The surface this binder covers is a stretch of β-sheet, including an exposed strand edge, together with a neighboring helix and nearby loops. It belongs to an Activator of Hsp90 ATPase homologue 1/2-like C-terminal domain-containing protein from the Terrabacteria group, of which the sequence here may be one domain. All structures and binding effects below are computed predictions, not experimental measurements.

Target sequence: MTAPQASDTIEREVRVAARPEVVFEFFTDPVKMMRWKGTGAMLDPRPGGIYRVVVTAHDIAKGEYVEIVPYSRIVFTWGWENSPIPPGSTTVEVSFVPDGEGTLIRLRHSGLASEAVMEHDRGWDHFLSRLVIAAAGGDPGPDPLAAGDVDMRETP

Starting binder, a 65-residue minibinder: QVKVYIHGPTLEEKVPIFLMLFDIDPNDEKKVEEIRKEIGKLKNEEELYEFVQSYAEEQLRRAAQ

Here is the predicted structure of the unmutated complex.
Amino acid sequence: MTAPQASDTIEREVRVAARPEVVFEFFTDPVKMMRWKGTGAMLDPRPGGIYRVVVTAHDIAKGEYVEIVPYSRIVFTWGWENSPIPPGSTTVEVSFVPDGEGTLIRLRHSGLASEAVMEHDRGWDHFLSRLVIAAAGGDPGPDPLAAGDVDMRETP
Amino acid sequence: QVKVYIHGPTLEEKVPIFLMLFDIDPNDEKKVEEIRKEIGKLKNEEELYEFVQSYAEEQLRRAAQ
């Protein structure tokens, strides 16, 4: 097995039927974030500010914001408390590109060890599908990950 | 300004989320019961929001001394 590479990267692109100034707040406002990711959050959306989200009954994602360009770009670090992927060890970059009346979200998660990529790849598909619904004014319903009904690590 | 929020089906079911969010040891039985009692007094989501935010601000104040 070769060593994990720094270029192990997840990339996603989704379209949301809402303007960038609406969609952007789902990454910075804990009330809005809990509609698509997690059940509790502490957020301080400024460079160096805390990013901490209770994602499941057992797992807390933690990092800090690195860059905030209003309605256009957010960069934050990511890891899991009490895990092999420590808080702050990976980076998530999110761009919000106007697309007519909607927004094209481009997300890049980098710095993951190769063996962690599949799990996080599935996780982002799950969360982004919920974001698309919530940011457009819909209700994605209860999150099975938050209730412990689904474990992304166990999904083939 | 740090903003804090907890989302859950009922005020009582939010206790475990509160413990996780504020890094409270679930085996600290006196502290857990204190938190459960405080949350149990709350009548609606607005009171919960204010309690959670106030708790976070107090923790930040203590950390700054």

The binder's first strand pairs with the target's strand, with backbone hydrogen bonds from binder Lys3, Tyr5 and His7 to target Leu43, Ala41 and Thr39. Alongside, the binder's first helix lays Ile17, Met20, Leu21 and Phe22 against the sheet. Each variant is made from the working design, the best so far, and replaces it only by ranking better. Changes always refer to binder residues.

Gln1→Tyr is expected to hurt. The terminal glutamine only grazes target Leu43 and Asp44, and tyrosine adds just a brush with Pro45, while binder Met20 gains contact with target Asp59. These contacts do not explain the decline.

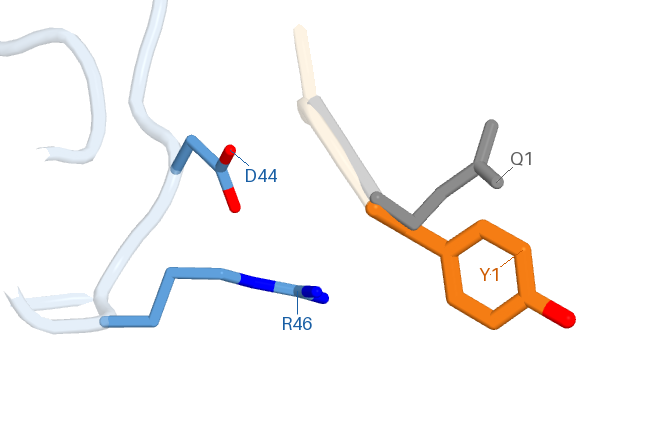
Gln1→Tyr near target Asp44 and Arg46, with the old side chain in gray, the new one in orange and target residues in blue. Each close-up shows one of several predicted models, with close polar atoms joined by dashes; the description keeps to bonds found in a majority of the models.

Leu21→Tyr ranks far worse. Leucine rests on target Ala41, Met42 and Val54, and its backbone hydrogen-bonds to Arg52. With tyrosine, the binder cannot be placed reliably at all. A large ring with a polar tip probably does not fit this nonpolar patch.

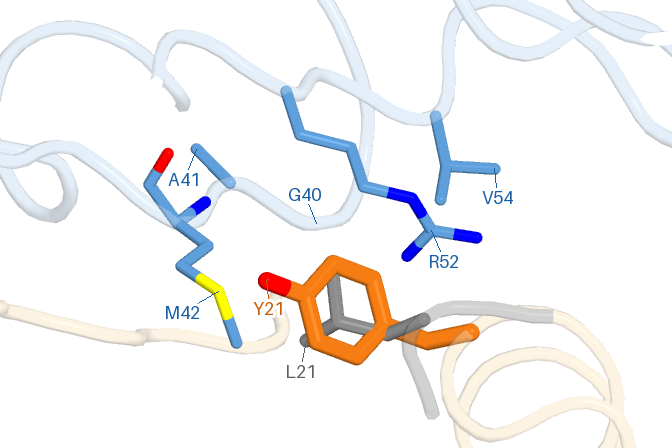
Leu21→Tyr among target Gly40, Ala41, Met42, Arg52 and Val54.

Tyr5→Ile/Leu21→Ala/Asp23→Gln scores far below the working design, again with no dependable binding arrangement. Tyr5 normally covers Pro30, Val31 and Met34 on the target helix, while Asp23 only skims target Arg52. Shrinking both Tyr5 and Leu21 plausibly removes too much packing, but the three effects cannot be separated.

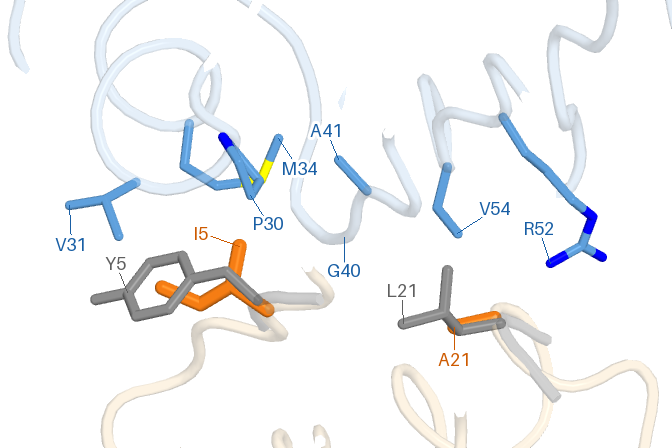
Tyr5→Ile and Leu21→Ala with target Pro30, Val31, Met34, Ala41 and Val54.

Phe22→Tyr leaves the ranking essentially unchanged. Either ring lies against target Met42, so the added hydroxyl seems tolerated. Binder Asp23 gains salt bridges to target Arg52 and Lys62, and Met20 loses its backbone hydrogen bond to Arg52, with no net benefit.

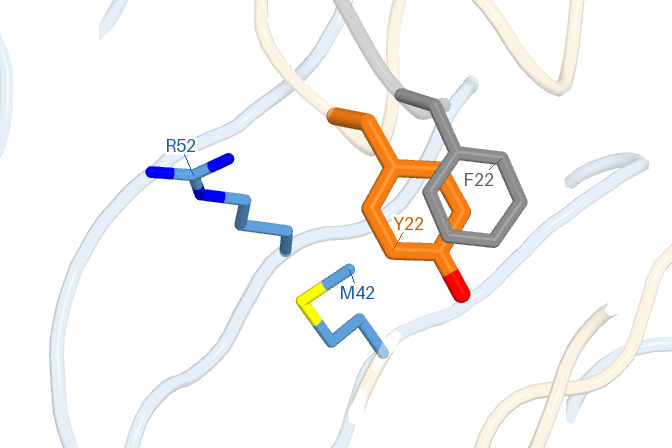
Phe22→Tyr beside target Met42 and Arg52.

Tyr5→Lys/Met20→Glu/Phe22→Arg is predicted to destabilize the complex severely, and no trustworthy docked structure emerges. Met20 ordinarily spreads across target Val54, Ala57, His58 and Ile60. All three changes put charges where uncharged side chains packed, and the cost of stripping water from them is a likely shared cause.

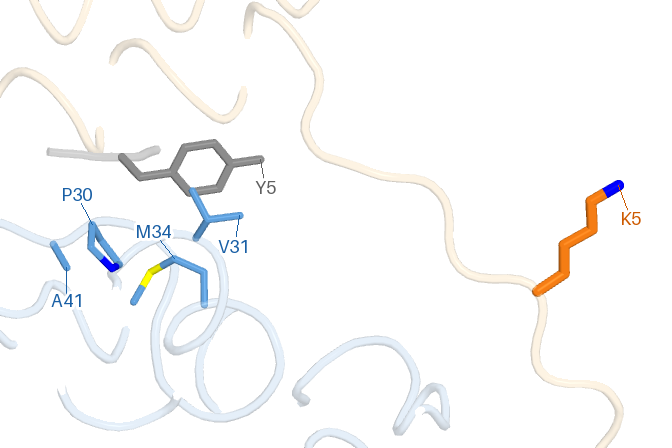
Tyr5→Lys near target Pro30, Val31, Met34 and Ala41, with the variant laid onto the earlier design's pose.

With Tyr5→Gln, the design scores about level. Glutamine keeps the contacts with target Pro30, Val31 and Met34 and the backbone bond to Ala41, and binder Ile6 settles against target Gly40. An aromatic ring therefore appears dispensable here.

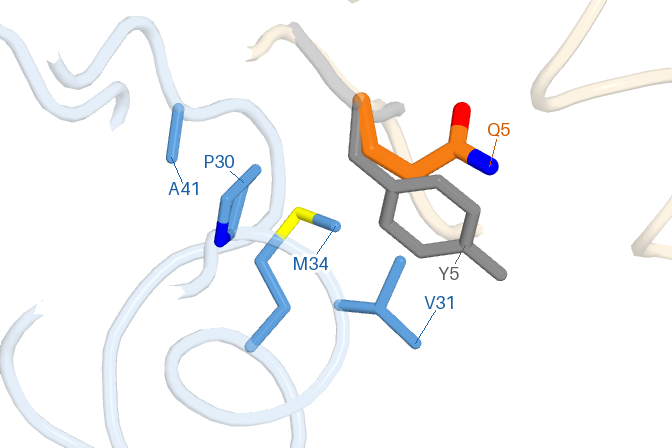
Tyr5→Gln against target Pro30, Val31, Met34 and Ala41.

Asp23→Ser makes no appreciable difference. In this binder loop, serine hydrogen-bonds to target Arg52, which aspartate had scarcely reached. An exposed hydrogen bond competes with water, which may be why it earns so little.

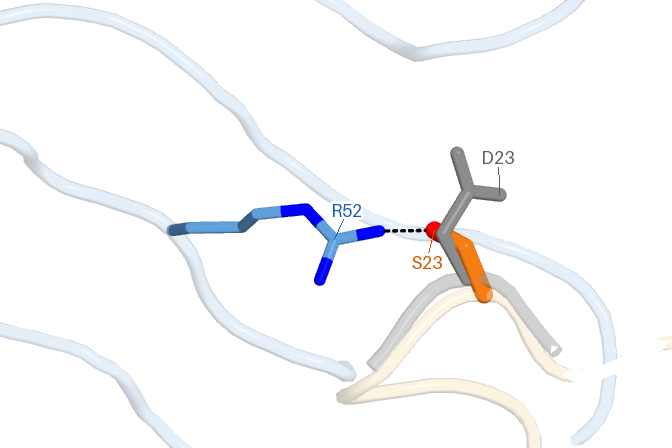
Asp23→Ser next to target Arg52.

Val4→Ile/His7→Phe/Leu21→Ser is predicted to bind more weakly. Ile4 and Phe7 preserve their predecessors' contacts with target Met42, Met34 and Thr39. Ser21 keeps the backbone bond to Arg52 but gives up the packing on Ala41, Met42 and Val54. That loss is the likeliest cause, though it is not isolated, and new contacts from binder Ile6 to target Gly40 and from Asp23 to Arg52 do not make up the difference.

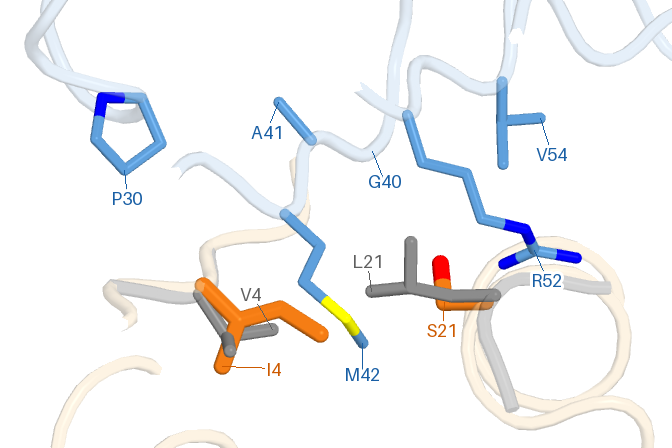
Leu21→Ser and Val4→Ile with target Pro30, Ala41, Met42, Arg52 and Val54.

Tyr5→Phe/His7→Lys/Ile17→Lys ranks worse. Phe5 retains tyrosine's contacts, and Lys17 still touches target Thr39. Lys7 even adds packing on Thr39 and a hydrogen bond to the backbone of Met34. The contacts offer no clear explanation, though two new positive charges close to the target may carry a cost.

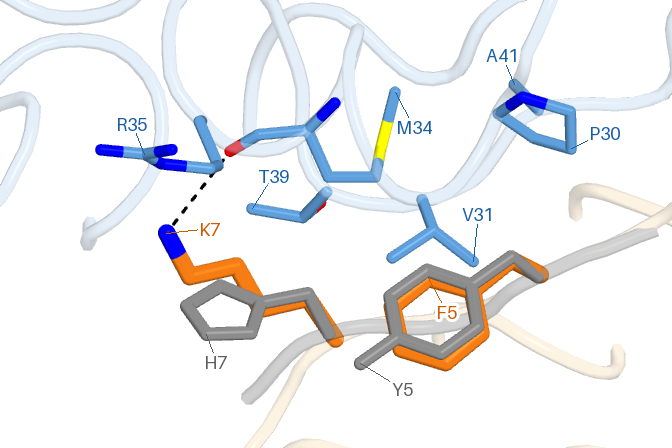
Tyr5→Phe and His7→Lys near target Pro30, Val31, Met34, Arg35 and Thr39.

For Val2→Ile/Lys3→Asn/Ile17→Val, the prediction is about the same as for the working design. Ile2 reaches beyond target Asp44 to Met42 and Ile50, Val17 touches Val54 as well as Thr39, and Asn3 keeps lysine's contacts with Pro30 and Leu43. Binder Asp23 also pairs with target Arg52. More contacts do not necessarily mean tighter predicted binding.

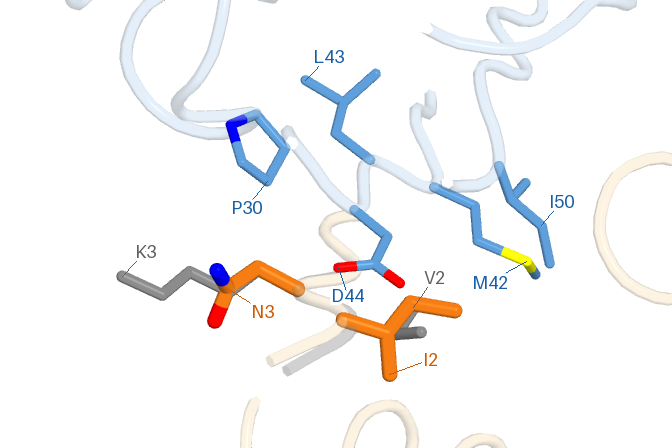
Lys3→Asn and Val2→Ile with target Pro30, Met42, Leu43, Asp44 and Ile50.

Ile6→Val neither helps nor hurts in the prediction. Both residues suit a β-strand and make only glancing contact with target Thr39 and Gly40, so the missing methyl group probably had little to do.

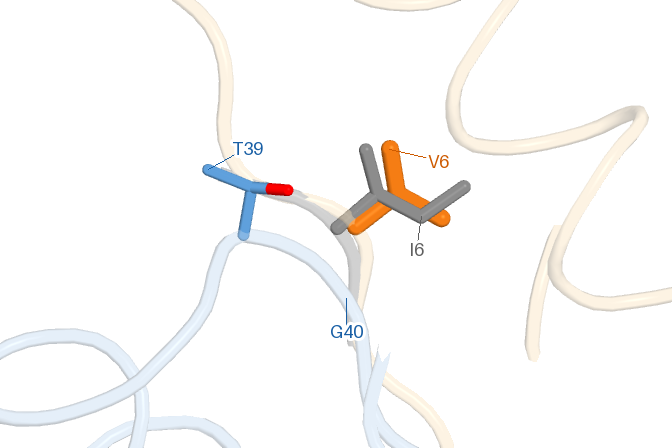
Ile6→Val beside target Thr39 and Gly40.

Leu21→Val/Phe22→Pro/Asp23→Asn falls far below the working design, leaving the binder's position uncertain. Valine shortens the side chain that reached target Ala41, Met42 and Val54. Proline removes the ring from Met42 and may distort the end of the binder helix. Either could be responsible, and the loop change cannot be excluded.

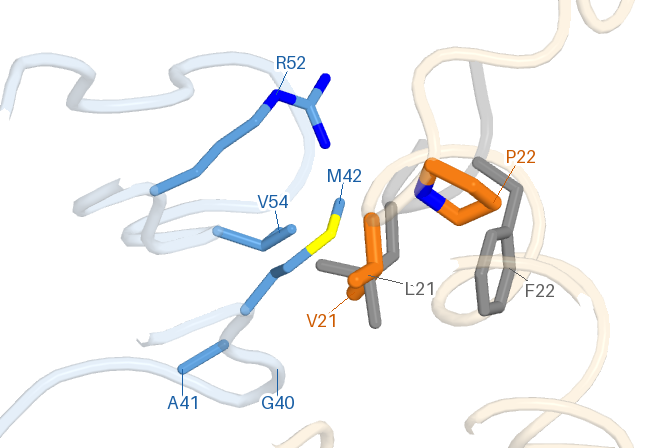
Leu21→Val and Phe22→Pro near target Ala41, Met42, Arg52 and Val54.

Pro16→Asn is predicted to bind more tightly. Proline has no lasting contact with the target, whereas asparagine hydrogen-bonds to the backbone of Ala57 in a target loop. Binder Met20 gains target Asp59 and Asp23 forms a salt bridge with Lys62, although His7 leaves Met34 and Met20 loses its backbone bond to Arg52. The benefit may come from the new hydrogen bond, from relieving the helix of a proline, or both. This variant becomes the working design.

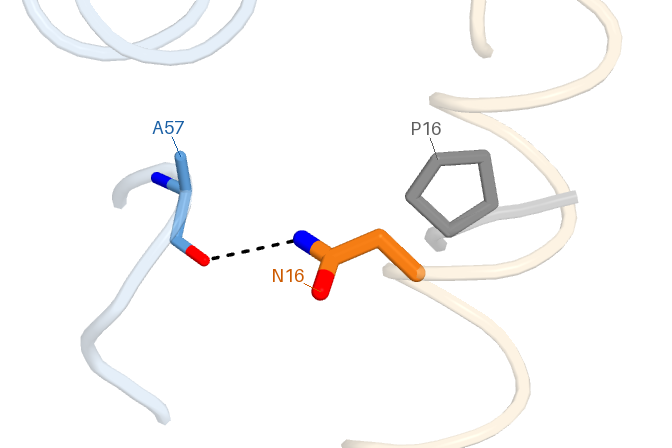
Pro16→Asn beside target Ala57.

Leu21→Asp is expected to hurt badly. In the working design, leucine covers target Gly40, Ala41, Met42 and Val54. Aspartate keeps Gly40 and the bond to Arg52, and hydrogen-bonds to the Ala41 backbone, but abandons the remaining packing. Binder Asn16, Ile17 and Met20 also lose their contacts with target Ala57, Val54 and Asp59, respectively. A carboxylate on this nonpolar patch seems to unsettle the helix, despite a few gains elsewhere, such as binder Tyr49 meeting target Val31.

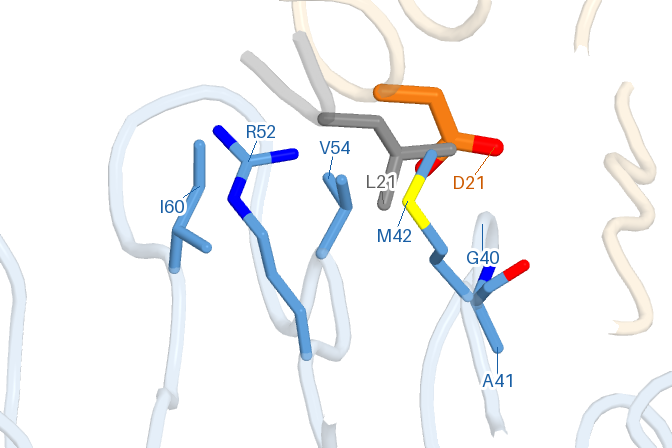
Leu21→Asp among target Gly40, Ala41, Met42, Arg52, Val54 and Ile60.

Val2→Ala/Val4→Leu/Asp23→Tyr scores below the working design. Ala2 loosens its hold on target Asp44, while Leu4 stays on Met42. Tyr23 trades salt bridges with target Arg52 and Lys62 for hydrogen bonds and packing with Arg52 and Glu81. Binder Leu21, though unchanged, pulls away from target Gly40, Met42 and Val54. That displacement may explain the result, but it cannot be assigned to one change.

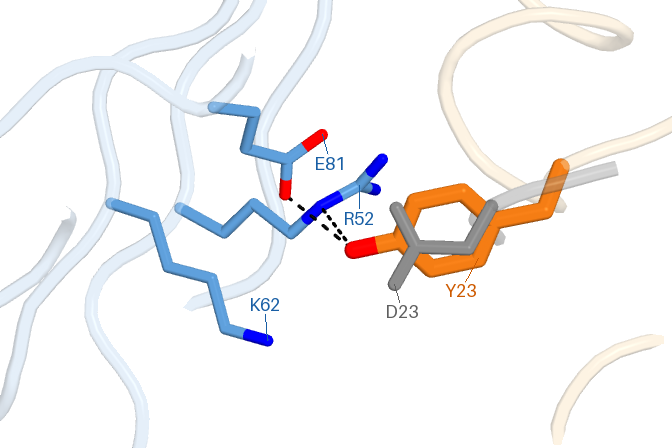
Asp23→Tyr with target Arg52, Lys62 and Glu81.

Lys3→Arg/Gly8→Ala/Ile17→Val is predicted to stabilize the complex. Arg3 keeps lysine's contacts and adds a salt bridge to target Asp29. Ala8 lightly touches target Thr39, where glycine had no steady contact, and may stiffen the binder loop. Val17 holds Thr39 and Val54 as isoleucine did, and binder His7 regains target Met34. No single change can claim the gain, and all three enter the working design.

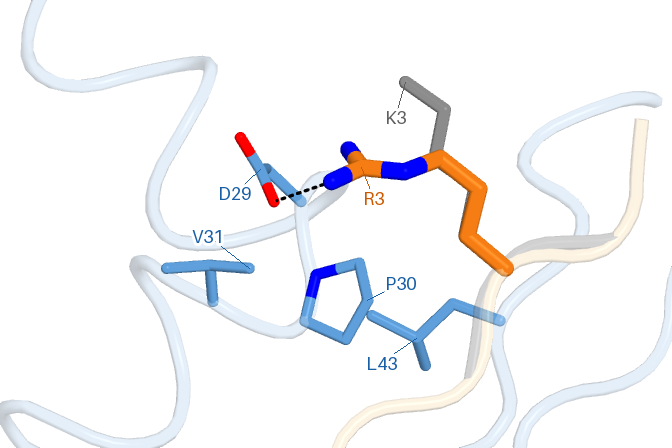
Lys3→Arg near target Asp29, Pro30, Val31 and Leu43.

Arg3→Asn ranks about equally, so arginine stays. The salt bridge to target Asp29 disappears, while the packing on Pro30 and the backbone bond to Leu43 survive. This suggests that the salt bridge contributes little and is not the main source of the preceding gain.

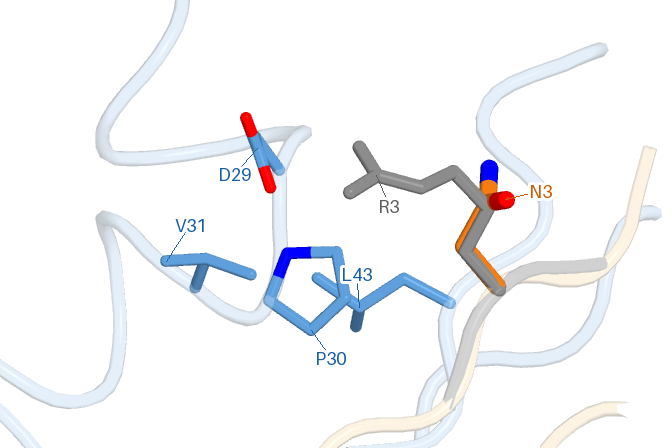
Arg3→Asn near target Asp29, Pro30, Val31 and Leu43.

Gln1→Met/Tyr5→Phe/Leu21→Glu is predicted to bind much more weakly. Met1 keeps a backbone bond to target Asp44, and Phe5 keeps tyrosine's contacts. Glu21 forms a salt bridge with target Arg52 and a hydrogen bond to the Met42 backbone, but leaves Gly40, Ala41 and Val54. Binder Asn16, Met20 and Asp23 lose target Ala57, Asp59 and Lys62, respectively. The resemblance to Leu21→Asp points to the new charge, though it is not tested alone here.

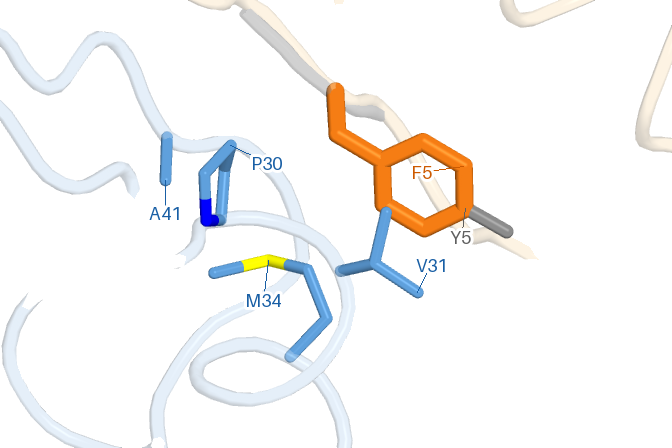
Tyr5→Phe against target Pro30, Val31, Met34 and Ala41.

The best design overall carries Lys3→Arg/Gly8→Ala/Pro16→Asn/Ile17→Val. It ranks far better than the start, and its interface is predicted with confidence.

Final binder: QVRVYIHAPTLEEKVNVFLMLFDIDPNDEKKVEEIRKEIGKLKNEEELYEFVQSYAEEQLRRAAQ

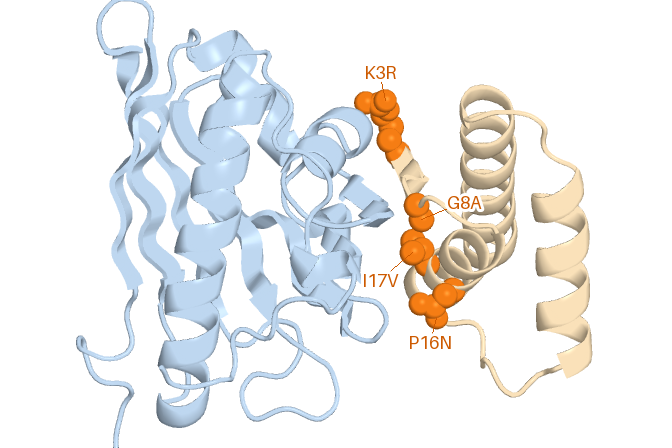
The whole final complex, with the target in pale blue, the binder in pale orange and side chains that differ from the start as orange spheres.

The predictions favor a binder that pairs a strand with target Thr39, Ala41 and Leu43 through the backbone of binder positions 7, 5 and 3. The side chains there have some freedom. Position 3 accepts arginine or asparagine, and position 5 can cover the target helix with tyrosine or glutamine.

On the binder helix, the clearest preference is for leucine at position 21, a medium-sized nonpolar side chain over target Gly40, Ala41, Met42 and Val54. Every variant that replaces it ranks worse. Around it, the best design keeps valine or similar nonpolar packing at 17, methionine at 20 and an aromatic ring at 22 on target Met42, though these preferences are less firmly established. Asparagine is favored over proline at 16, within reach of the backbone of target Ala57.

The predictions argue against a bulky ring or an acidic side chain at position 21 and, less directly, against shrinking it, adding charges to other packed positions or putting proline at 22. Extra polar contacts at the rim, from binder positions 3 and 23, appear to earn little, and those gained at the expense of the central nonpolar packing accompany weaker predicted binding.